# Mutating a minibinder against a Nonomuraea DUF1876 protein

The target was a DUF1876 domain-containing protein from Nonomuraea.

Target sequence: MEEVKIVNEKHWDVQIDISENDDTTTAQATLATPADAQLTGYGEAHRNPHDPPAAGIGDELAAARALDDLTRQLLGVADQDVVRNARSGSGVGLA

Starting binder: SMSIKEKFEKLKKEVEKEIEKLIKELEKELKKLKKKGELSRKVLLNLTSATQVEIQKKIYSLGSKFGPFVDESVDKMLDKYRKRLQKIRKKFSN

Backbone model:
Amino acid sequence: MEEVKIVNEKHWDVQIDISENDDTTTAQATLATPADAQLTGYGEAHRNPHDPPAAGIGDELAAARALDDLTRQLLGVADQDVVRNARSGSGVGLA
Amino acid sequence: SMSIKEKFEKLKKEVEKEIEKLIKELEKELKKLKKKGELSRKVLLNLTSATQVEIQKKIYSLGSKFGPFVDESVDKMLDKYRKRLQKIRKKFSN
């Protein structure tokens, strides 16, 4: 019998909510972090009126834009945390 | 007669004035909550994210009126105000 090795795993949920109006698809990508904080990425896609109506085409673009926005926000938070920790952890006592 | 580029730049300036009002309202509310001891990290992130979505809706609406030749300018506006709101989060973080 092989034992399953338990590691410290974290699971984050990203929920993408898509809403479609006549010529606009909107998407919100919501990440709930372990600290009960919430980041929301947002995207829109506008249908060209010359294109045939097809469900889901605007969905992918709007969702991709929302995920890109969420990613950029998350990187901004990560960069802020890394800089703060480096400043706090490096007490260099040179005169 | 104004070119399409000039019409975009004029409307862009008007939209940016509206965005600055939203940012001023956000900072006023954050200062009020901080003075009351009610500005947690969760509240800060939720309020700044909600304001960012409002701003992004205005920018996307602007872009939709002019089509793909303004896509680069729209992307720059989205990035500019995302960075602006990250600076506000940094300013009000404890």

All structures and outcomes here were predicted computationally, and none has been tested by experiment.

## Variant 1

Between the starting design and a variant carrying Asn46Lys, Arg84Gln and Gln86Arg, the better predicted binder was the starting design, which remained the incumbent.

Gln86, on the binder's third helix, had rested against target Gly76 and hydrogen-bonded to its backbone and to target Gln80. Arginine kept none of this, perhaps being too long for so close an approach. Lys46 gave up asparagine's marginal touch on target Gln38, and binder position 84 made no lasting contact either way.

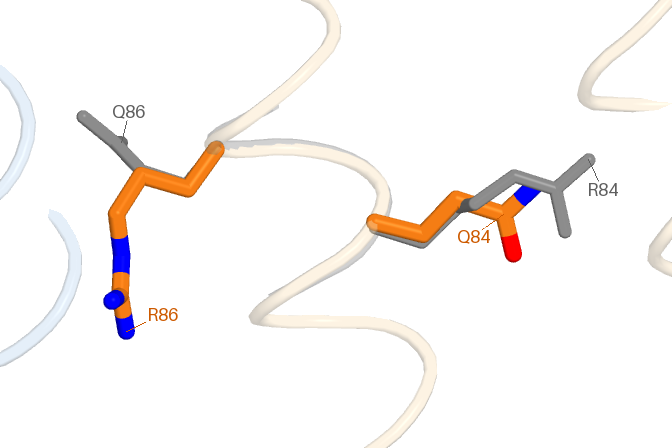
Gln86Arg and Arg84Gln with the old binder overlaid on the new pose, old side chains gray and new ones orange; target residues, blue in other close-ups, are too distant to appear. The close-ups each come from a single predicted structure, whose polar contacts are dashed; some don't hold up in repeat predictions, and the text doesn't count them.

## Variant 2

With Leu45Asp, Gln56Phe, Arg82Glu and Gln86Ala, binding was expected to be far weaker than the incumbent's.

The model could not place this binder reliably, so only the old contacts offered clues. Leu45 had touched target Ala37 and Gln86 target Gly76, while Gln56 and Arg82 had both engaged target Asp69. Phenylalanine cannot hydrogen-bond to that carboxylate and glutamate should repel it, which may have undermined the site.

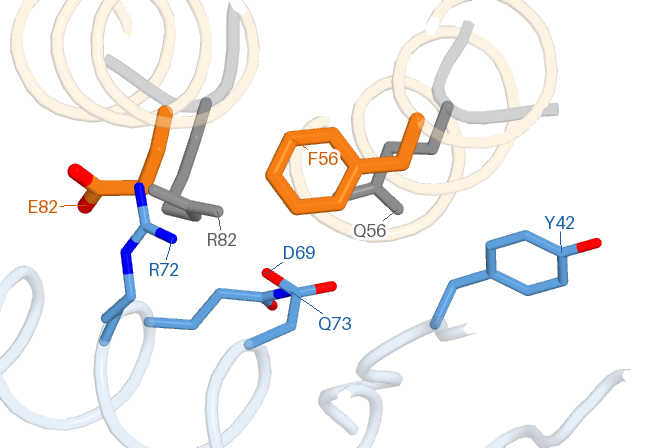
Arg82Glu and Gln56Phe, with target Tyr42, Asp69, Arg72 and Gln73.

## Variant 3

On this prediction, Gln56Asn, Asp71Glu and Tyr81Ser made binding stronger, and the variant became the incumbent.

Asn56, on the binder's second helix, kept glutamine's contact with target Tyr42 and its hydrogen bond to target Asp69, and added a hydrogen bond to the Tyr42 backbone. The shorter amide thus tied a target strand to a target helix. Glu71, a methylene longer than aspartate, reached target Arg65 to form a new salt bridge. Binder position 81 stayed out of the interface. Either new interaction could have helped, but they arrived together.

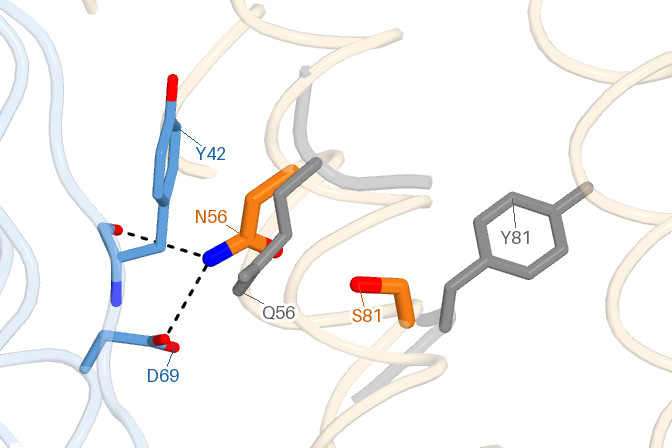
Gln56Asn and Tyr81Ser, with target Tyr42 and Asp69.

## Variant 4

When Arg41Met, Tyr60Met, Arg82Tyr and Gln86Glu were applied, predicted binding went down sharply.

Met41 lost arginine's salt bridges to target Asp36 and Asp81. Met60 still lay across target Tyr42, Gly43 and Glu44, though without a flat ring. Tyr82 offered target Asp69 a hydrogen bond in place of a salt bridge, and Glu86 put a negative charge near target Asp79. The binder's Asn56 also let go of target Tyr42, and its Glu71 of target Arg65, so the damage looked widespread.

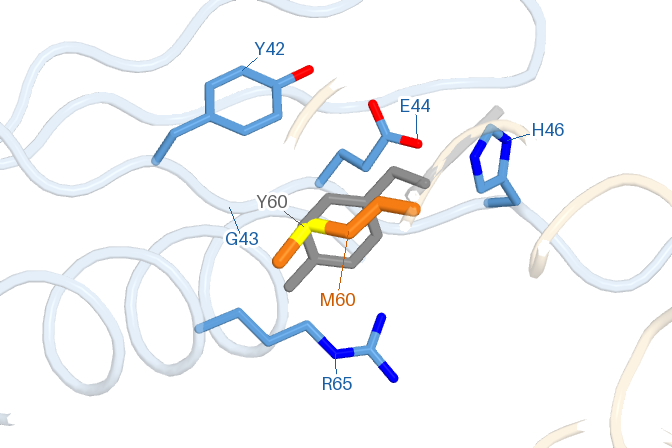
Tyr60Met, with target Tyr42, Gly43, Glu44, His46 and Arg65.

## Variant 5

Arg41Gly, Asn46Phe, Arg89Gln and Ser93Pro seemed not to matter for predicted binding, and the incumbent stayed.

Gly41 gave up the salt bridges to target Asp36 and Asp81, but also removed a positive charge near target Arg84. Phe46 leaned on target Gln38, where asparagine had hydrogen-bonded to the backbone. Gln89 settled against target Gln80, while Pro93 lost serine's hydrogen bond to it. These outlying polar contacts appeared dispensable, unless gains and losses cancelled.

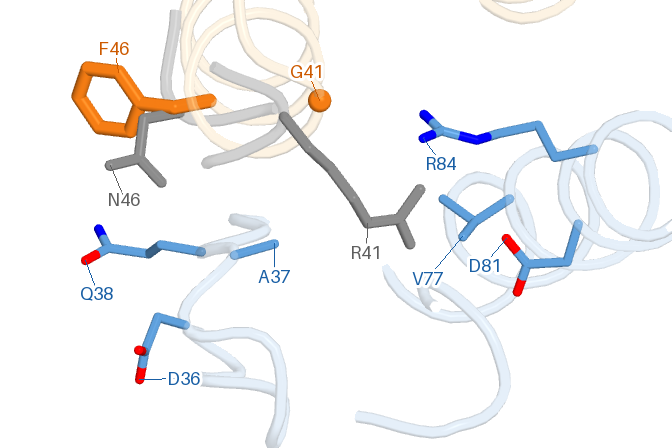
Arg41Gly and Asn46Phe, with target Asp36, Ala37, Gln38, Val77, Asp81 and Arg84.

## Variant 6

My read on Arg41Lys, Tyr60Leu, Ser64Pro and Gln86Arg was a large loss in predicted affinity.

Leu60 reached target Tyr42 and Glu44 but no longer covered Gly43, where the absence of a side chain leaves room for a ring to lie flat. Pro64 still touched target His46, although proline may have strained the binder's helix. Arg86 again lacked glutamine's hydrogen bonds. Lys41 lost its target partners, an unlikely main cause since glycine had been tolerated there.

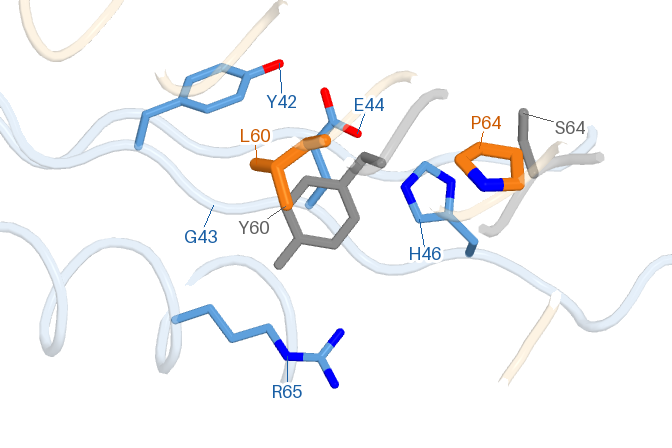
Tyr60Leu and Ser64Pro, with target Tyr42, Gly43, Glu44, His46 and Arg65.

## Variant 7

Of the incumbent and the Leu45Val, Lys57Val, Ser93Asn variant, the incumbent was by far the better predicted binder.

The contacts did little to explain this. Val45 kept target Ala37 and added Leu39, and Val57 still met target Tyr42. Asn93 lost the hydrogen bond to target Gln80, but so had proline, without evident cost. Valine's poor helix propensity, or the loss of lysine's long aliphatic stem beside the target's ring, might have contributed.

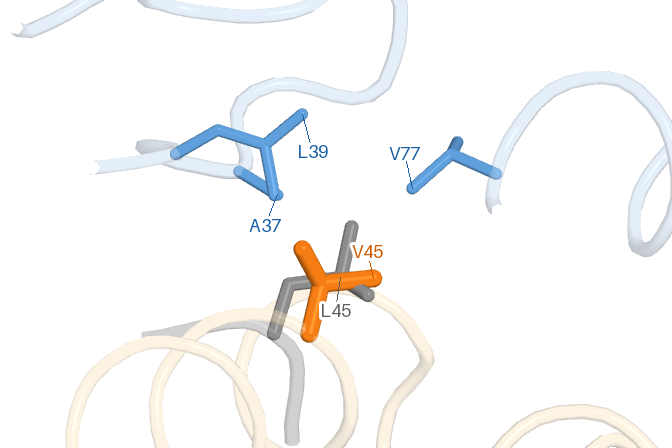
Leu45Val, with target Ala37, Leu39 and Val77.

## Variant 8

For the variant with Leu33Ala, Ser49Gln, Asn56Arg and Glu71Asp, expected binding was much weaker than the incumbent's.

Ser49 had fitted against target Leu39 while hydrogen-bonding to the target's Thr40 backbone and Gln73. Glutamine gained the backbone of target Gln38 but lost Gln73. Arg56 formed a salt bridge with target Asp69 yet no longer nestled against target Tyr42, and Asp71 lost target Arg65. Larger residues at 49 and 56 may have disturbed a close fit. Ala33, away from the target, could have affected the binder's own fold.

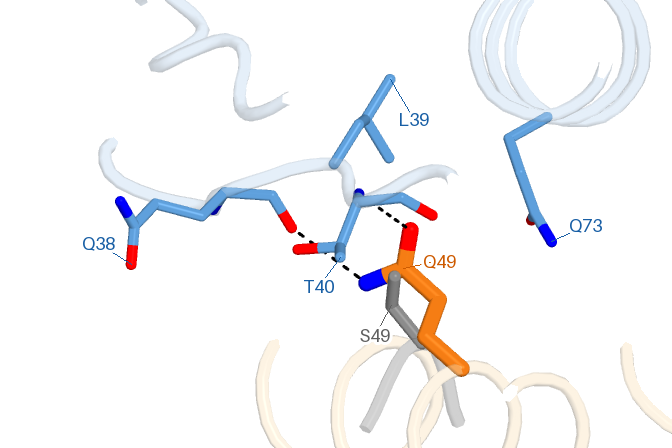
Ser49Gln, with target Gln38, Leu39, Thr40 and Gln73.

## Variant 9

Leu45Ile, Val53Ser and Lys57Ser made binding far weaker on this prediction.

Ile45 only grazed target Ala37 and Gln38. Val53 had covered target Thr40 and Tyr42, whereas serine reached just the tyrosine. Ser57 kept that ring and gained a hydrogen bond to target Glu44, but the binder's Glu71 lost its salt bridge. I suspected that the serines left too little nonpolar surface around target Tyr42.

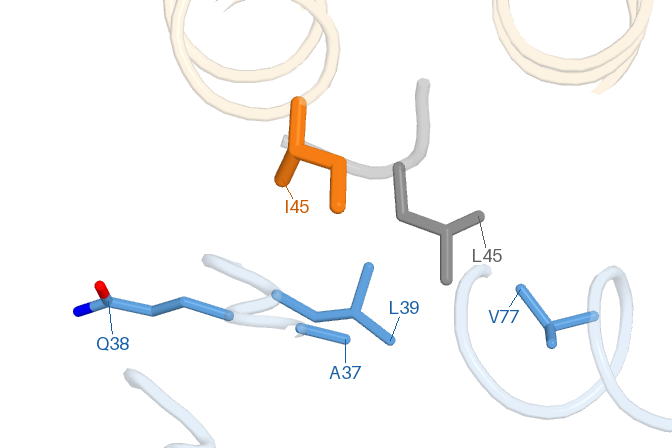
Leu45Ile, with target Ala37, Gln38, Leu39 and Val77.

## Variant 10

Once Val53Ser, Lys57Arg, Arg82Ser and Lys90Met were introduced, predicted binding fell steeply.

No trustworthy docking emerged. The mutations altered the binder's Val53 and Lys57, both neighbours of target Tyr42, and removed the charges that had paired Arg82 with target Asp69 and Lys90 with target Asp79. Weakening both contacting helices at once may have been too much.

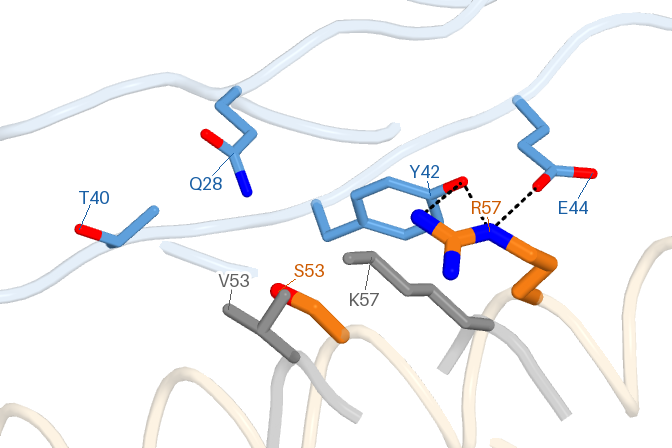
Val53Ser and Lys57Arg, with target Gln28, Thr40, Tyr42 and Glu44.

## Variant 11

Lys42Arg, Ser49Asp and Asn56Val seemed to hurt predicted binding badly.

The binder's placement was again uncertain. Its Lys42 had merely leaned on target Ala37, and arginine was a conservative substitute. More suspect were Asp49, which would bring a charge against target Leu39, and Val56, whose side chain could not reproduce asparagine's hydrogen bonds to target Tyr42 and Asp69.

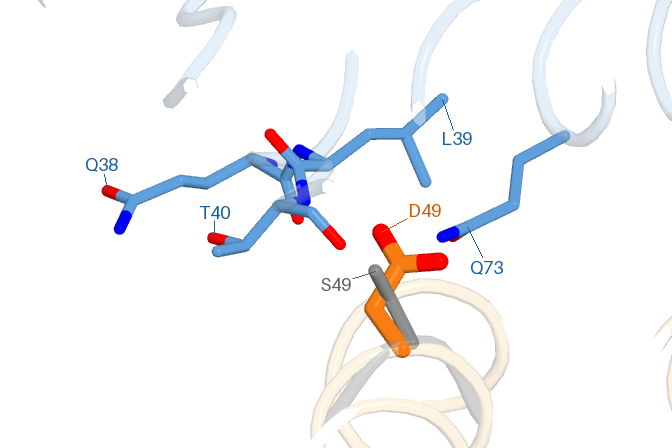
Ser49Asp with the variant overlaid on the earlier design's pose, beside target Gln38, Leu39, Thr40 and Gln73.

## Variant 12

I read Leu45Asp, Arg89Ala and Lys90Ser as probably no real difference in predicted affinity, so the incumbent stood.

Asp45 touched target Ala37 as leucine had, Ala89 replaced an already marginal contact, and Ser90 gave up the salt bridge to target Asp79. Binder position 45 evidently did not require a hydrophobic residue. That shifted suspicion in variants 2, 7 and 9 toward the accompanying mutations, including those at binder position 57.

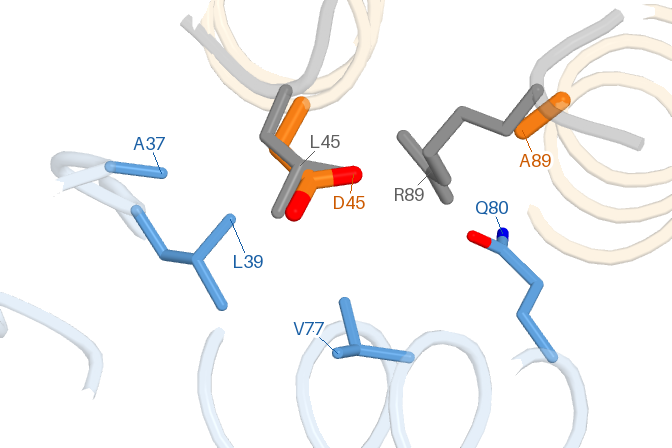
Leu45Asp and Arg89Ala, with target Ala37, Leu39, Val77 and Gln80.

## Variant 13

Set against the Arg41Asp, Leu45Lys, Gln52His, Gln86Glu variant, the incumbent was predicted to be much the better binder.

Asp41 made no lasting contact where arginine had met target Asp36 and Asp81, and Lys45 only brushed target Ala37 and Gln38. Glu86 stayed on target Gly76 without glutamine's hydrogen bonds. His52 hydrogen-bonded to target Asp69 and Gln73, but the binder's Ser49 lost both Gln73 and Leu39. Added acids near acidic patches, or a disturbed fit around Ser49, could account for the result.

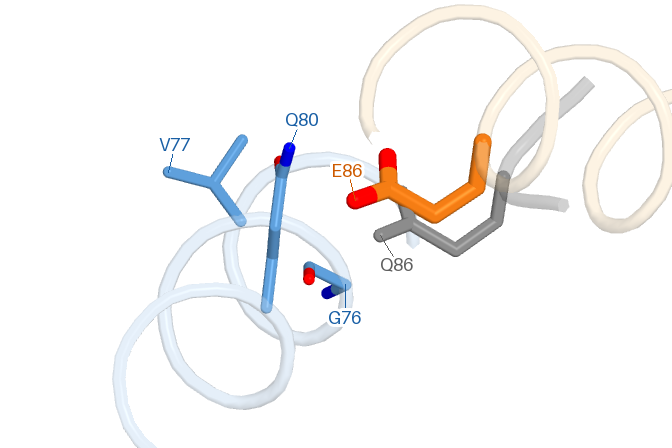
Gln86Glu, with target Gly76, Val77 and Gln80.

## Variant 14

With Ser49Asn, Pro68Leu, Lys83Ser and Gln86Arg, binding was expected to be weaker than the incumbent's.

Asn49 held target Leu39 and the Thr40 backbone but dropped serine's hydrogen bond to target Gln73. Arg86 touched target Gly76 without hydrogen-bonding, and binder positions 68 and 83 stayed clear of the target. Arginine at 86 had once more accompanied a loss, though never on its own.

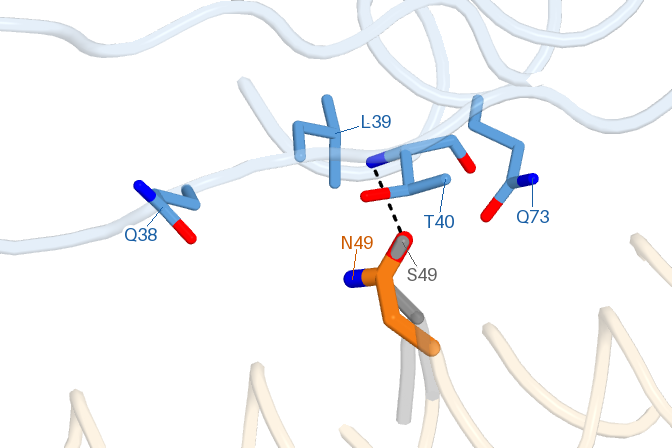
Ser49Asn, with target Gln38, Leu39, Thr40 and Gln73.

## Variant 15

By this prediction, Lys58Val, Ser61Lys, Ser64Gly and Gln86Asn strengthened binding, and all were carried into the new incumbent.

Asn86 stayed against target Gly76 but shed glutamine's hydrogen bonds, so those were not essential. Gly64 loosened the contact with target His46, and binder positions 58 and 61 did not engage the target. Meanwhile the binder's Arg82 drew against target Asp69, and its Arg89 against target Val77. A shorter residue at 86 may have let the third helix sit closer, though no mutation could be credited alone.

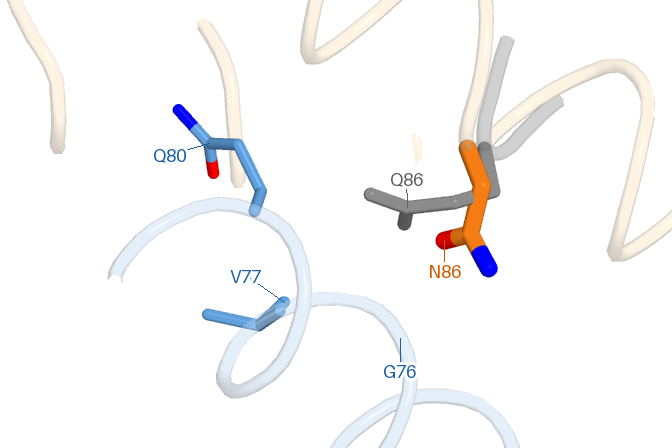
Gln86Asn, with target Gly76, Val77 and Gln80.

## Variant 16

Applying Lys42Tyr, Tyr60Lys, Glu71Gln and Arg82Tyr sent predicted binding far down.

The model found no convincing arrangement of the complex. The binder had lost the ring that lay over target Tyr42, Gly43 and Glu44, along with the charges that paired with target Arg65 and Asp69. These seemed likelier causes than replacing its Lys42, which had only rested on target Asp36.

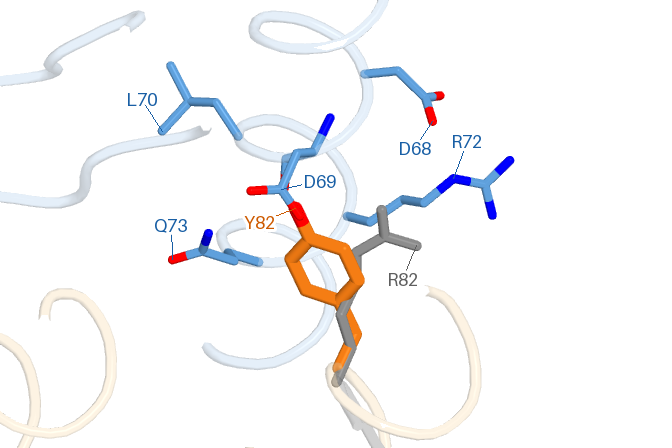
Arg82Tyr with the variant overlaid on the earlier design's pose, beside target Asp68, Asp69, Leu70, Arg72 and Gln73.

## Variant 17

Ser49Asn, Glu54Pro, Phe69Glu and Glu71Asp appeared to hurt predicted binding, leaving the incumbent in place.

This time Asn49 kept serine's contacts, including target Gln73, and Asp71 kept the salt bridge to target Arg65. Neither Pro54 nor Glu69 touched the target. A proline within the second helix, or the loss of the loop's phenylalanine, may have distorted the binder itself, since the snug contacts of its Arg82 and Arg89 gained in variant 15 disappeared.

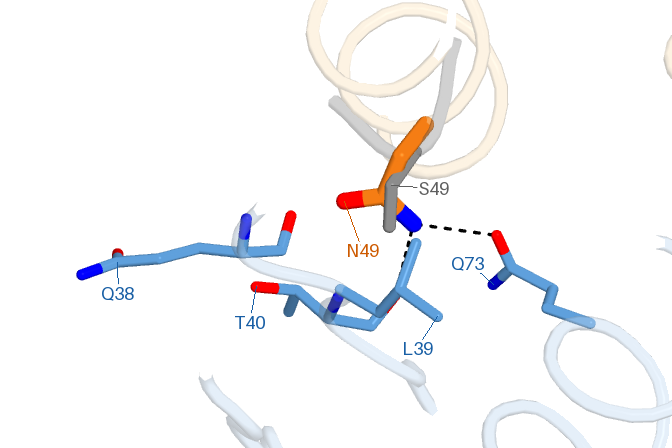
Ser49Asn, with target Gln38, Leu39, Thr40 and Gln73.

## The final design

The best design was variant 15, which combined Gln56Asn, Lys58Val, Ser61Lys, Ser64Gly, Asp71Glu, Tyr81Ser and Gln86Asn. It was predicted to bind far better than the starting design, with a confidently modelled interface.

Final binder: SMSIKEKFEKLKKEVEKEIEKLIKELEKELKKLKKKGELSRKVLLNLTSATQVEINKVIYKLGGKFGPFVEESVDKMLDKSRKRLNKIRKKFSN

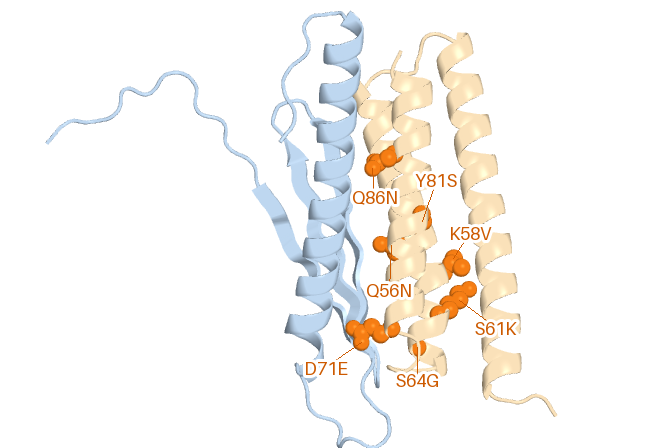
The final complex, with the target pale blue, the binder pale orange and side chains that differ from the start as orange spheres.

## What this target wants

The predictions favored a second helix fitted closely along the target strand from Gln38 to Glu44. On the binder, that meant a small serine at 49, valine at 53 and lysine at 57 beside target Tyr42, and tyrosine at 60 over target Gly43. Asparagine at 56 linked the Tyr42 backbone to target Asp69.

Against the target's helix, they favored complementary charges, with binder Arg82 meeting target Asp69 and binder Glu71 meeting target Arg65, and a compact, neutral Asn86 over target Gly76. Binder positions 41, 45, 46, 89, 90 and 93 accepted some substitutions with little predicted change.

The changes to avoid, by these predictions, were bulk or charge at binder positions 49 and 56, arginine or glutamate at 86, replacement of Val53, Lys57, Tyr60 or Arg82, and proline within the second helix. Because mutations always came in groups, each of these preferences remained an inference.